# Side-chain replacements in a minibinder against a Vibrio Rap1a domain protein

The target was the Rap1a immunity protein domain-containing protein from Vibrio.

Target sequence: MFRRIFIGLTLAVVANSASAYFYNGNDLREPLKEYRKAEREDPNTDYTQAWNFRGYVYGVYDATDSEYCTPRDFGGHQLMAVVAKYIEDNPQLWSKPADELVGSAIKAAFPCD

Starting minibinder sequence: GEALIAHLKAIIRLVEDSPDHRLKRQLKRDLRKVKSLIRRGASSSKIINAAAKIEYLVDDHLH

None of these binders was made or assayed, so every structure and every effect on binding is a computed prediction.

## The binder's third helix

The first mutant combined Tyr56Arg with Asp60Asn and underperformed its parent, the starting design, by a wide margin in silico. Binder Tyr56 had rested among target Ala38, Tyr47, Ala50, Trp51 and Arg54, while binder Asp60 had formed a salt bridge with that arginine. The mutant could not be placed reliably on the target. Adding a positive charge beside target Arg54 while removing a negative one plausibly hurt, though the replacements were not separated.

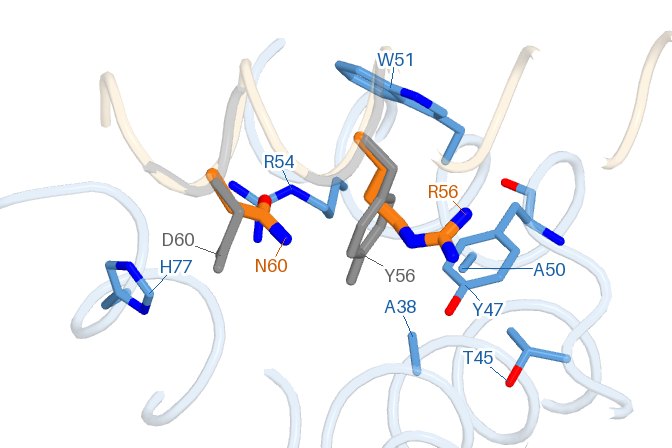
Tyr56Arg and Asp60Asn overlaid on the parent's pose, with old side chains gray, new ones orange, and target residues including Tyr47, Trp51 and Arg54 blue. In every panel, a dashed line is a polar contact in that particular model; the discussion ignores those that don't recur across predictions.

Lys53Tyr with Asp60Thr, again in the starting design, gave a large predicted loss. Binder Lys53 had lain against target Tyr47, and threonine at binder position 60 could not reproduce the charge pairing with target Arg54. No trustworthy binding mode emerged, so the contacts did not show which replacement mattered.

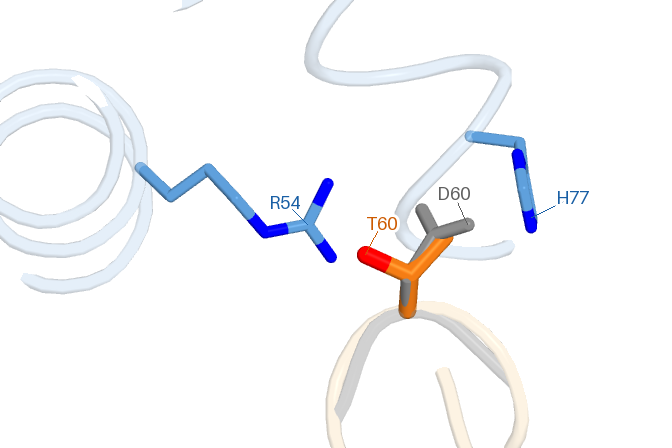
Asp60Thr overlaid on the parent's pose near target Arg54 and His77.

The mutant carrying Asn49Tyr and Ala52Lys underperformed severely in silico and was dropped. Binder Asn49 had hydrogen-bonded to the backbone of target Thr45 and Tyr47, and binder Ala52 had touched that tyrosine. The mutant's placement was uncertain, but a bulky ring would be unlikely to mimic a short amide reaching for the backbone.

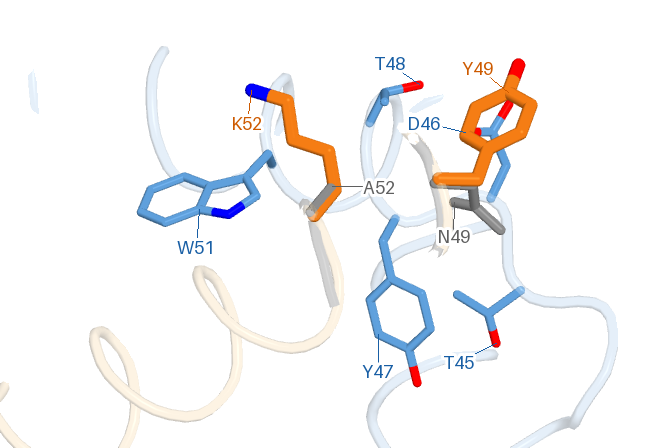
Asn49Tyr and Ala52Lys overlaid on the parent's pose near target Thr45, Tyr47 and Trp51.

Ala52Leu with Asp59His produced a predicted gain, and this mutant became the parent. The binder shifted on the target, and its Leu52 reached beyond target Tyr47 to Leu9, Thr48 and Trp51, with a backbone hydrogen bond to Trp51. Binder His59 traded the aspartate's salt bridge with target Arg54 for a hydrogen bond and lost the bond to target Tyr58, but nestled against target Phe6, Trp51, Arg54 and Tyr58. Binder Asn49 also gained packing against target Tyr47. Both new side chains probably covered this aromatic surface better, although neither could be credited alone.

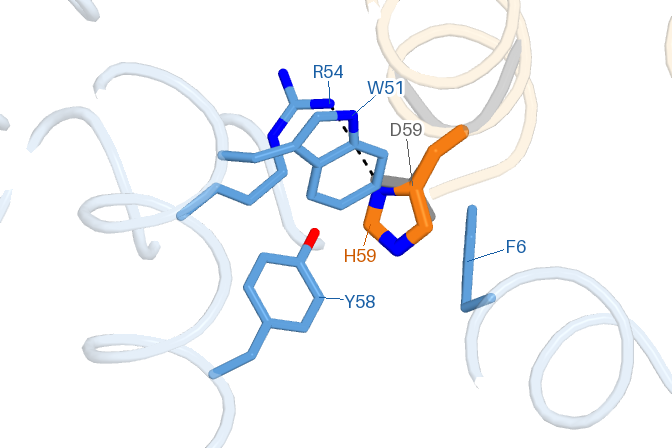
Asp59His near target Phe6, Trp51, Arg54 and Tyr58, with the old binder overlaid on the new pose.

## Around target Arg54 and His77

Pairing Glu55Asp with Asp60Ser left predicted binding about unchanged, and the parent was kept. As the binder repositioned, its residue 55 moved from target Leu9 to Trp51. Binder Ser60 hydrogen-bonded to target Arg54, whereas the aspartate had made a salt bridge there and a backbone hydrogen bond to target His77. That salt bridge therefore seemed dispensable in this parent.

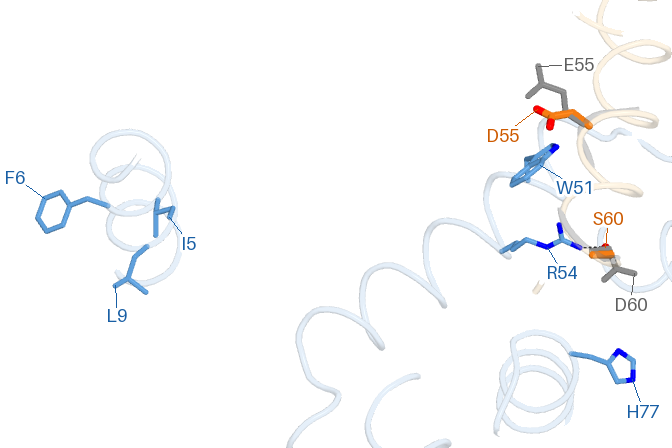
Glu55Asp and Asp60Ser with target Leu9, Trp51, Arg54 and His77.

With Asp60Gly and His61Asp, the next mutant outperformed the parent in silico, and both replacements were carried forward. Binder Gly60 kept the backbone hydrogen bond to target His77 but gave up the packing and salt bridge with target Arg54. The pose changed, and binder His59 stopped packing against that arginine while still hydrogen-bonding to it. Binder residue 61 made no lasting target contact in either form. The contacts did not explain the gain.

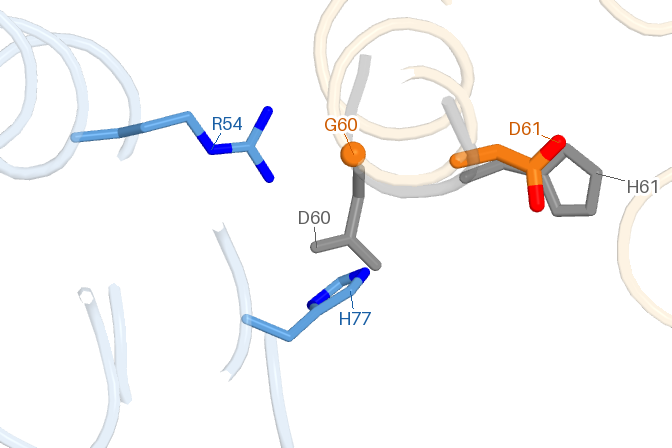
Asp60Gly and His61Asp with target Arg54 and His77.

## The aromatic surface of target Tyr47, Trp51 and Tyr58

Asn49Tyr, Lys53Glu, Glu55Arg and His59Glu together caused a large predicted loss and were discarded. In the parent, binder Asn49 and Lys53 had engaged target Tyr47, binder Glu55 had grazed target Trp51, and binder His59 had met target Trp51, Arg54 and Tyr58. No dependable complex was obtained. Tyrosine at position 49 had now appeared in a second heavy loss, but the charge reversals at 53 and 55, or the missing histidine ring, were equally possible causes.

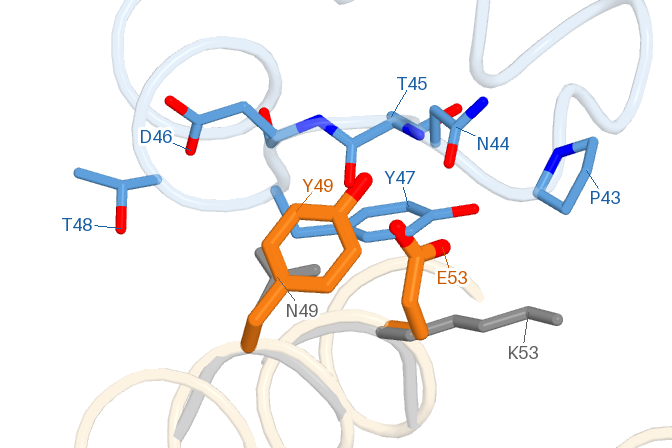
Asn49Tyr and Lys53Glu overlaid on the parent's pose near target Thr45, Asp46 and Tyr47.

A mutant bearing Ile11Val, Tyr56Trp, His59Phe and Gly60Ser underperformed in silico, so the parent stood. Binder Trp56 kept the tyrosine's contacts and added target Tyr35. Binder Phe59 lay against target Trp51, Arg54 and Tyr58 but lacked histidine's hydrogen bond to the arginine, while binder Ser60 bonded to target Arg54 instead of His77. Binder residue 11 stayed out of steady contact. Elsewhere, the salt bridge from binder Arg22 to target Glu41 disappeared. The lost polar contacts may have outweighed the extra packing.

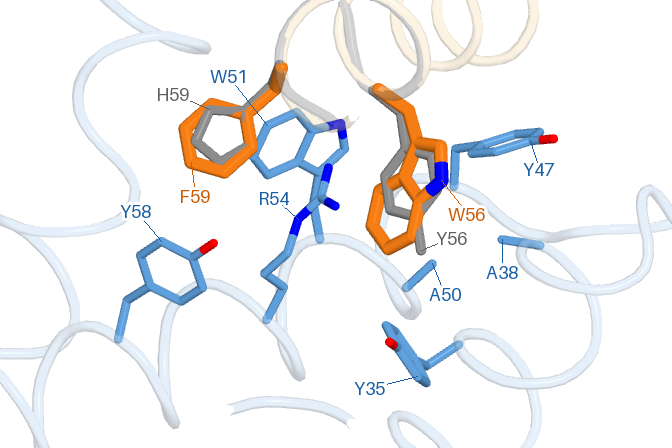
Tyr56Trp and His59Phe near target Tyr35, Trp51, Arg54 and Tyr58, with the old binder overlaid on the new pose.

Ser44Ala plus Tyr56Phe was roughly neutral in silico and was not adopted. Binder residue 44 had no regular partner on the target before or after. Binder Phe56 retained the tyrosine's packing and its backbone hydrogen bond to target Arg54, and also reached target Tyr35. This suggested that the ring did the work at position 56 and the hydroxyl added little.

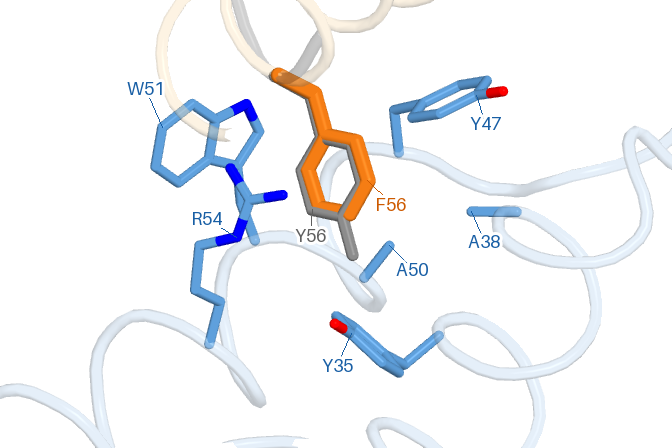
Tyr56Phe among target Tyr35, Ala38, Tyr47, Ala50, Trp51 and Arg54.

Leu52Phe and Lys53Leu brought a steep predicted loss, leaving the parent in place. Binder Leu52 had fitted against target Tyr47, Thr48 and Trp51, with binder Lys53 also leaning on the tyrosine. The mutant found no well-defined position. A rigid ring may have suited that space less well than leucine, but losing the lysine could also have been responsible.

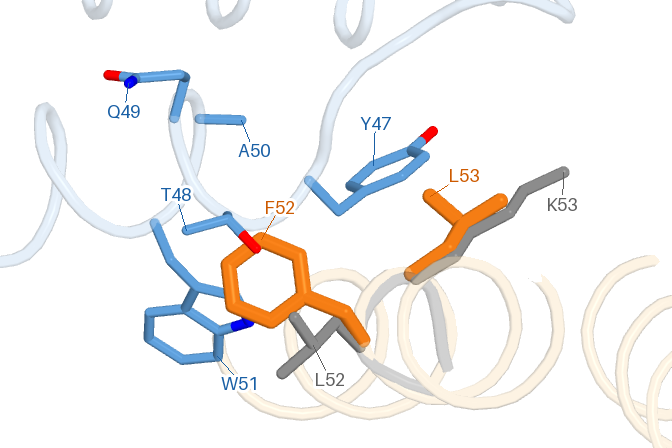
Leu52Phe and Lys53Leu overlaid on the parent's pose near target Tyr47, Thr48 and Trp51.

## The binder's C-terminus and the helix leading to it

The combination of Ile5Val, Arg29Ile, Tyr56Phe and His63Thr outperformed the parent in silico and replaced it. Binder positions 5 and 29 had no persistent target contacts, and binder Phe56 again added target Tyr35. Binder Thr63 preserved the backbone-to-backbone hydrogen bond with target Gly76 while gaining both packing and a hydrogen bond with target Tyr58. Threonine's methyl and hydroxyl groups suit such a dual role. Since Tyr56Phe had earlier been part of a neutral mutant, Thr63 was a plausible source of the gain, but it was not tested alone.

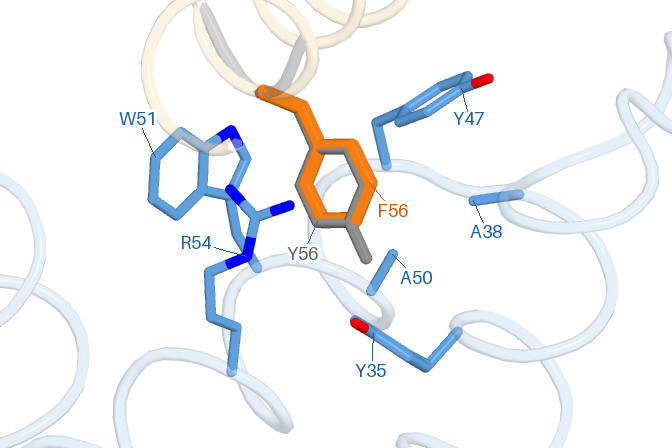
Tyr56Phe near target Tyr35, Tyr47, Trp51 and Arg54, with the old binder overlaid on the new pose.

Leu52Gly with Lys53Arg underperformed the new parent heavily in silico and was set aside. The binder moved, and its Gly52 only brushed target Tyr47 and Trp51, losing the leucine's packing and the backbone hydrogen bond. Binder Arg53 stayed against target Tyr47 and added a hydrogen bond to it. That bond apparently could not compensate for removing a hydrophobic side chain, and glycine in mid-helix may also have loosened the fold.

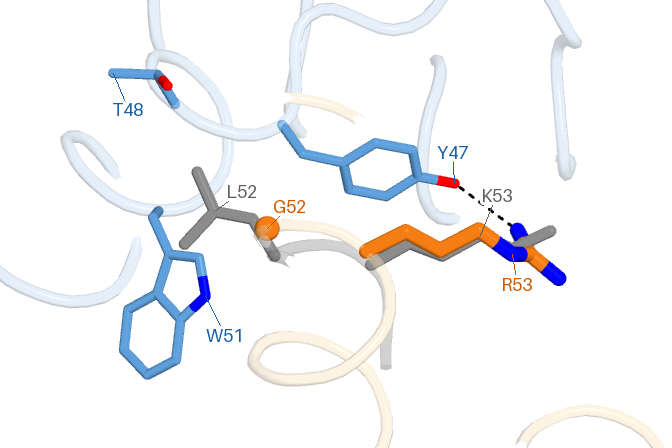
Leu52Gly and Lys53Arg with target Tyr47, Thr48 and Trp51.

For His59Phe together with Thr63His, the result was a predicted loss, and neither was kept. Binder Phe59 still touched target Trp51, Arg54 and Tyr58 but lost contact with target Ile7 and the hydrogen bond to the arginine. Binder His63 held on to target Tyr58 and Gly76, yet no longer hydrogen-bonded to the tyrosine. Since most packing survived, the missing hydrogen bonds offered a likely explanation.

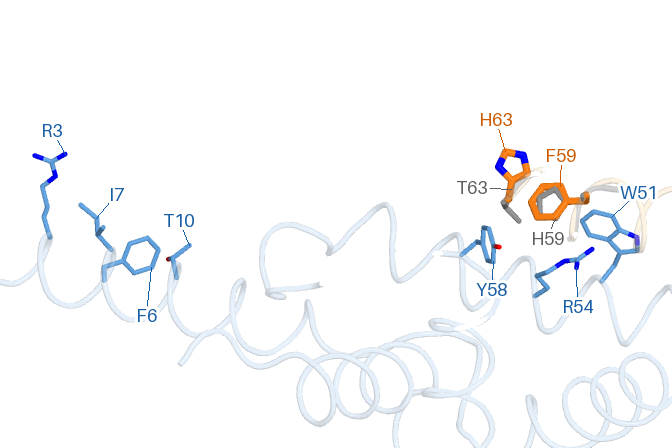
His59Phe and Thr63His with target Ile7, Trp51, Arg54 and Tyr58.

Combining Lys53Glu with His59Phe led to a large predicted loss, and the parent remained. Binder Lys53 had covered target Tyr47 and binder His59 had bonded to target Arg54, but the mutant yielded no credible arrangement for comparison. Other Phe59 mutants had kept a defined pose and lost less, which cast suspicion on the charge reversal at position 53.

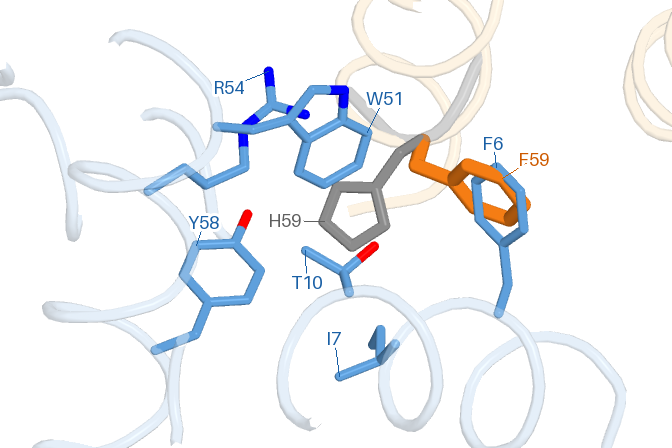
His59Phe overlaid on the parent's pose near target Ile7, Trp51, Arg54 and Tyr58.

## The central patch and its edges

Arg22Val and Leu52Tyr made a mutant that underperformed sharply in silico and went no further. Binder Val22 could not replace the arginine's salt bridge with target Glu41 and had no stable contact of its own. Binder Tyr52 kept target Thr48 and Trp51 but lost Tyr47. Either change could have been costly, although the result fitted the earlier hint that position 52 accommodated rings poorly.

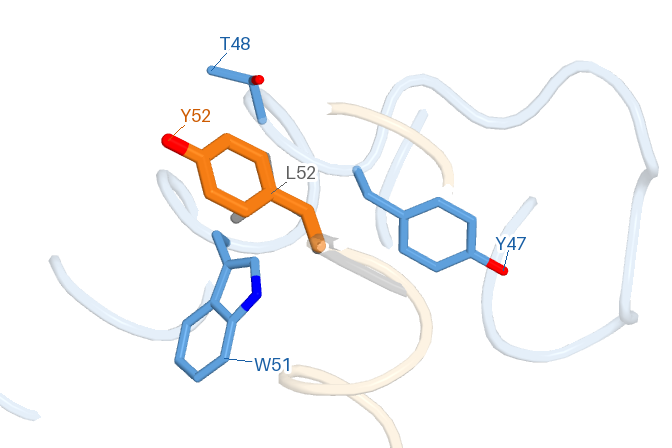
Leu52Tyr with target Tyr47, Thr48 and Trp51.

Introducing Leu52Ile, Glu55Phe, Phe56Glu and His59Tyr gave a large predicted loss, and the parent was retained. The replacements altered the binder side chains surrounding target Trp51, and the resulting complex was too uncertain to interpret. Putting a carboxylate where binder Phe56 had sat among target Tyr35, Tyr47 and Trp51 was a reasonable suspect, since burying a charge is costly, but the other replacements could not be cleared.

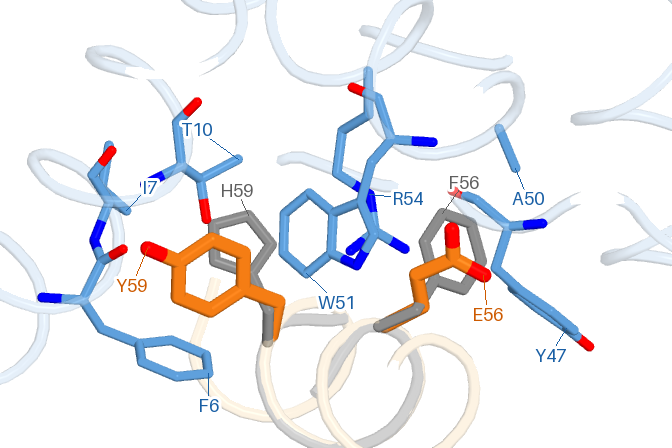
His59Tyr and Phe56Glu overlaid on the parent's pose near target Ile7, Tyr47, Trp51 and Arg54.

The mutant with Glu55Asp and Leu62Glu underperformed the parent greatly in silico. Binder Asp55 sat more fully against target Trp51 than the glutamate had, while binder residue 62 exchanged a glancing contact with target Arg3 for similarly faint ones with Tyr58 and Gly76. Farther off, binder Leu52 lost its packing and backbone hydrogen bond with target Trp51, and binder His59 lost its hydrogen bond to target Arg54. These indirect changes probably accounted for the loss. Glu55Asp had been tolerated before, though in a different parent, so Leu62Glu was only a tentative suspect.

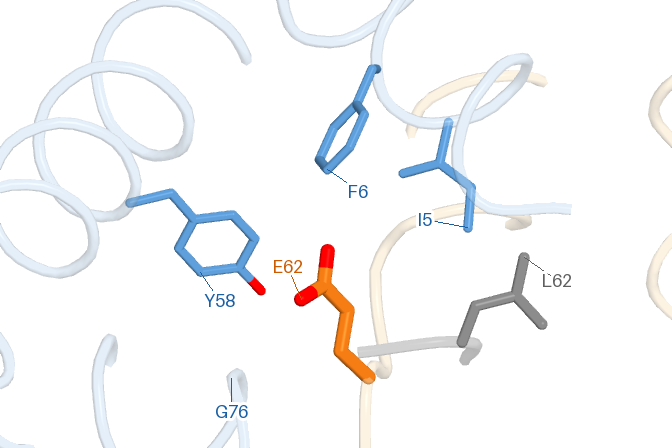
Leu62Glu with target Ile5, Phe6, Tyr58 and Gly76.

## The whole interface

The best design overall carried Ile5Val, Arg29Ile, Ala52Leu, Tyr56Phe, Asp59His, Asp60Gly, His61Asp and His63Thr. It far outperformed the starting design in silico, and its interface was predicted with confidence.

Final sequence: GEALVAHLKAIIRLVEDSPDHRLKRQLKIDLRKVKSLIRRGASSSKIINAALKIEFLVHGDLT

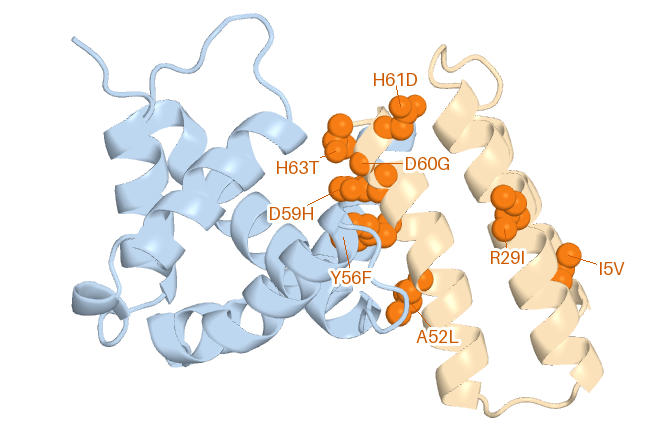
The whole final complex, with the target pale blue, the binder pale orange, and side chains that differ from the start as orange spheres.

The predictions favored a helix laying binder positions 52, 56 and 59 across target Tyr47, Trp51, Arg54 and Tyr58. They preferred leucine at 52, a phenylalanine or tyrosine ring at 56, and histidine at 59, where it could both pack and hydrogen-bond to target Arg54. Around this core, the best design used binder Asn49 to bond to the target backbone, Lys53 to cover target Tyr47, Thr63 to engage target Tyr58, and Arg22 to pair with target Glu41. Once Leu52 and His59 were present, binder position 60 did not need an acid.

The predictions disfavored binders with a charge at 56, with glycine, lysine or an aromatic ring at 52, with tyrosine at 49, with phenylalanine at 59, or with glutamate at 53 or 62. Each of these came with other replacements, so they were warnings rather than isolated effects. Overall, predicted binding was best when close-fitting, uncharged side chains covered the target's aromatic patch and the flanking hydrogen bonds stayed intact.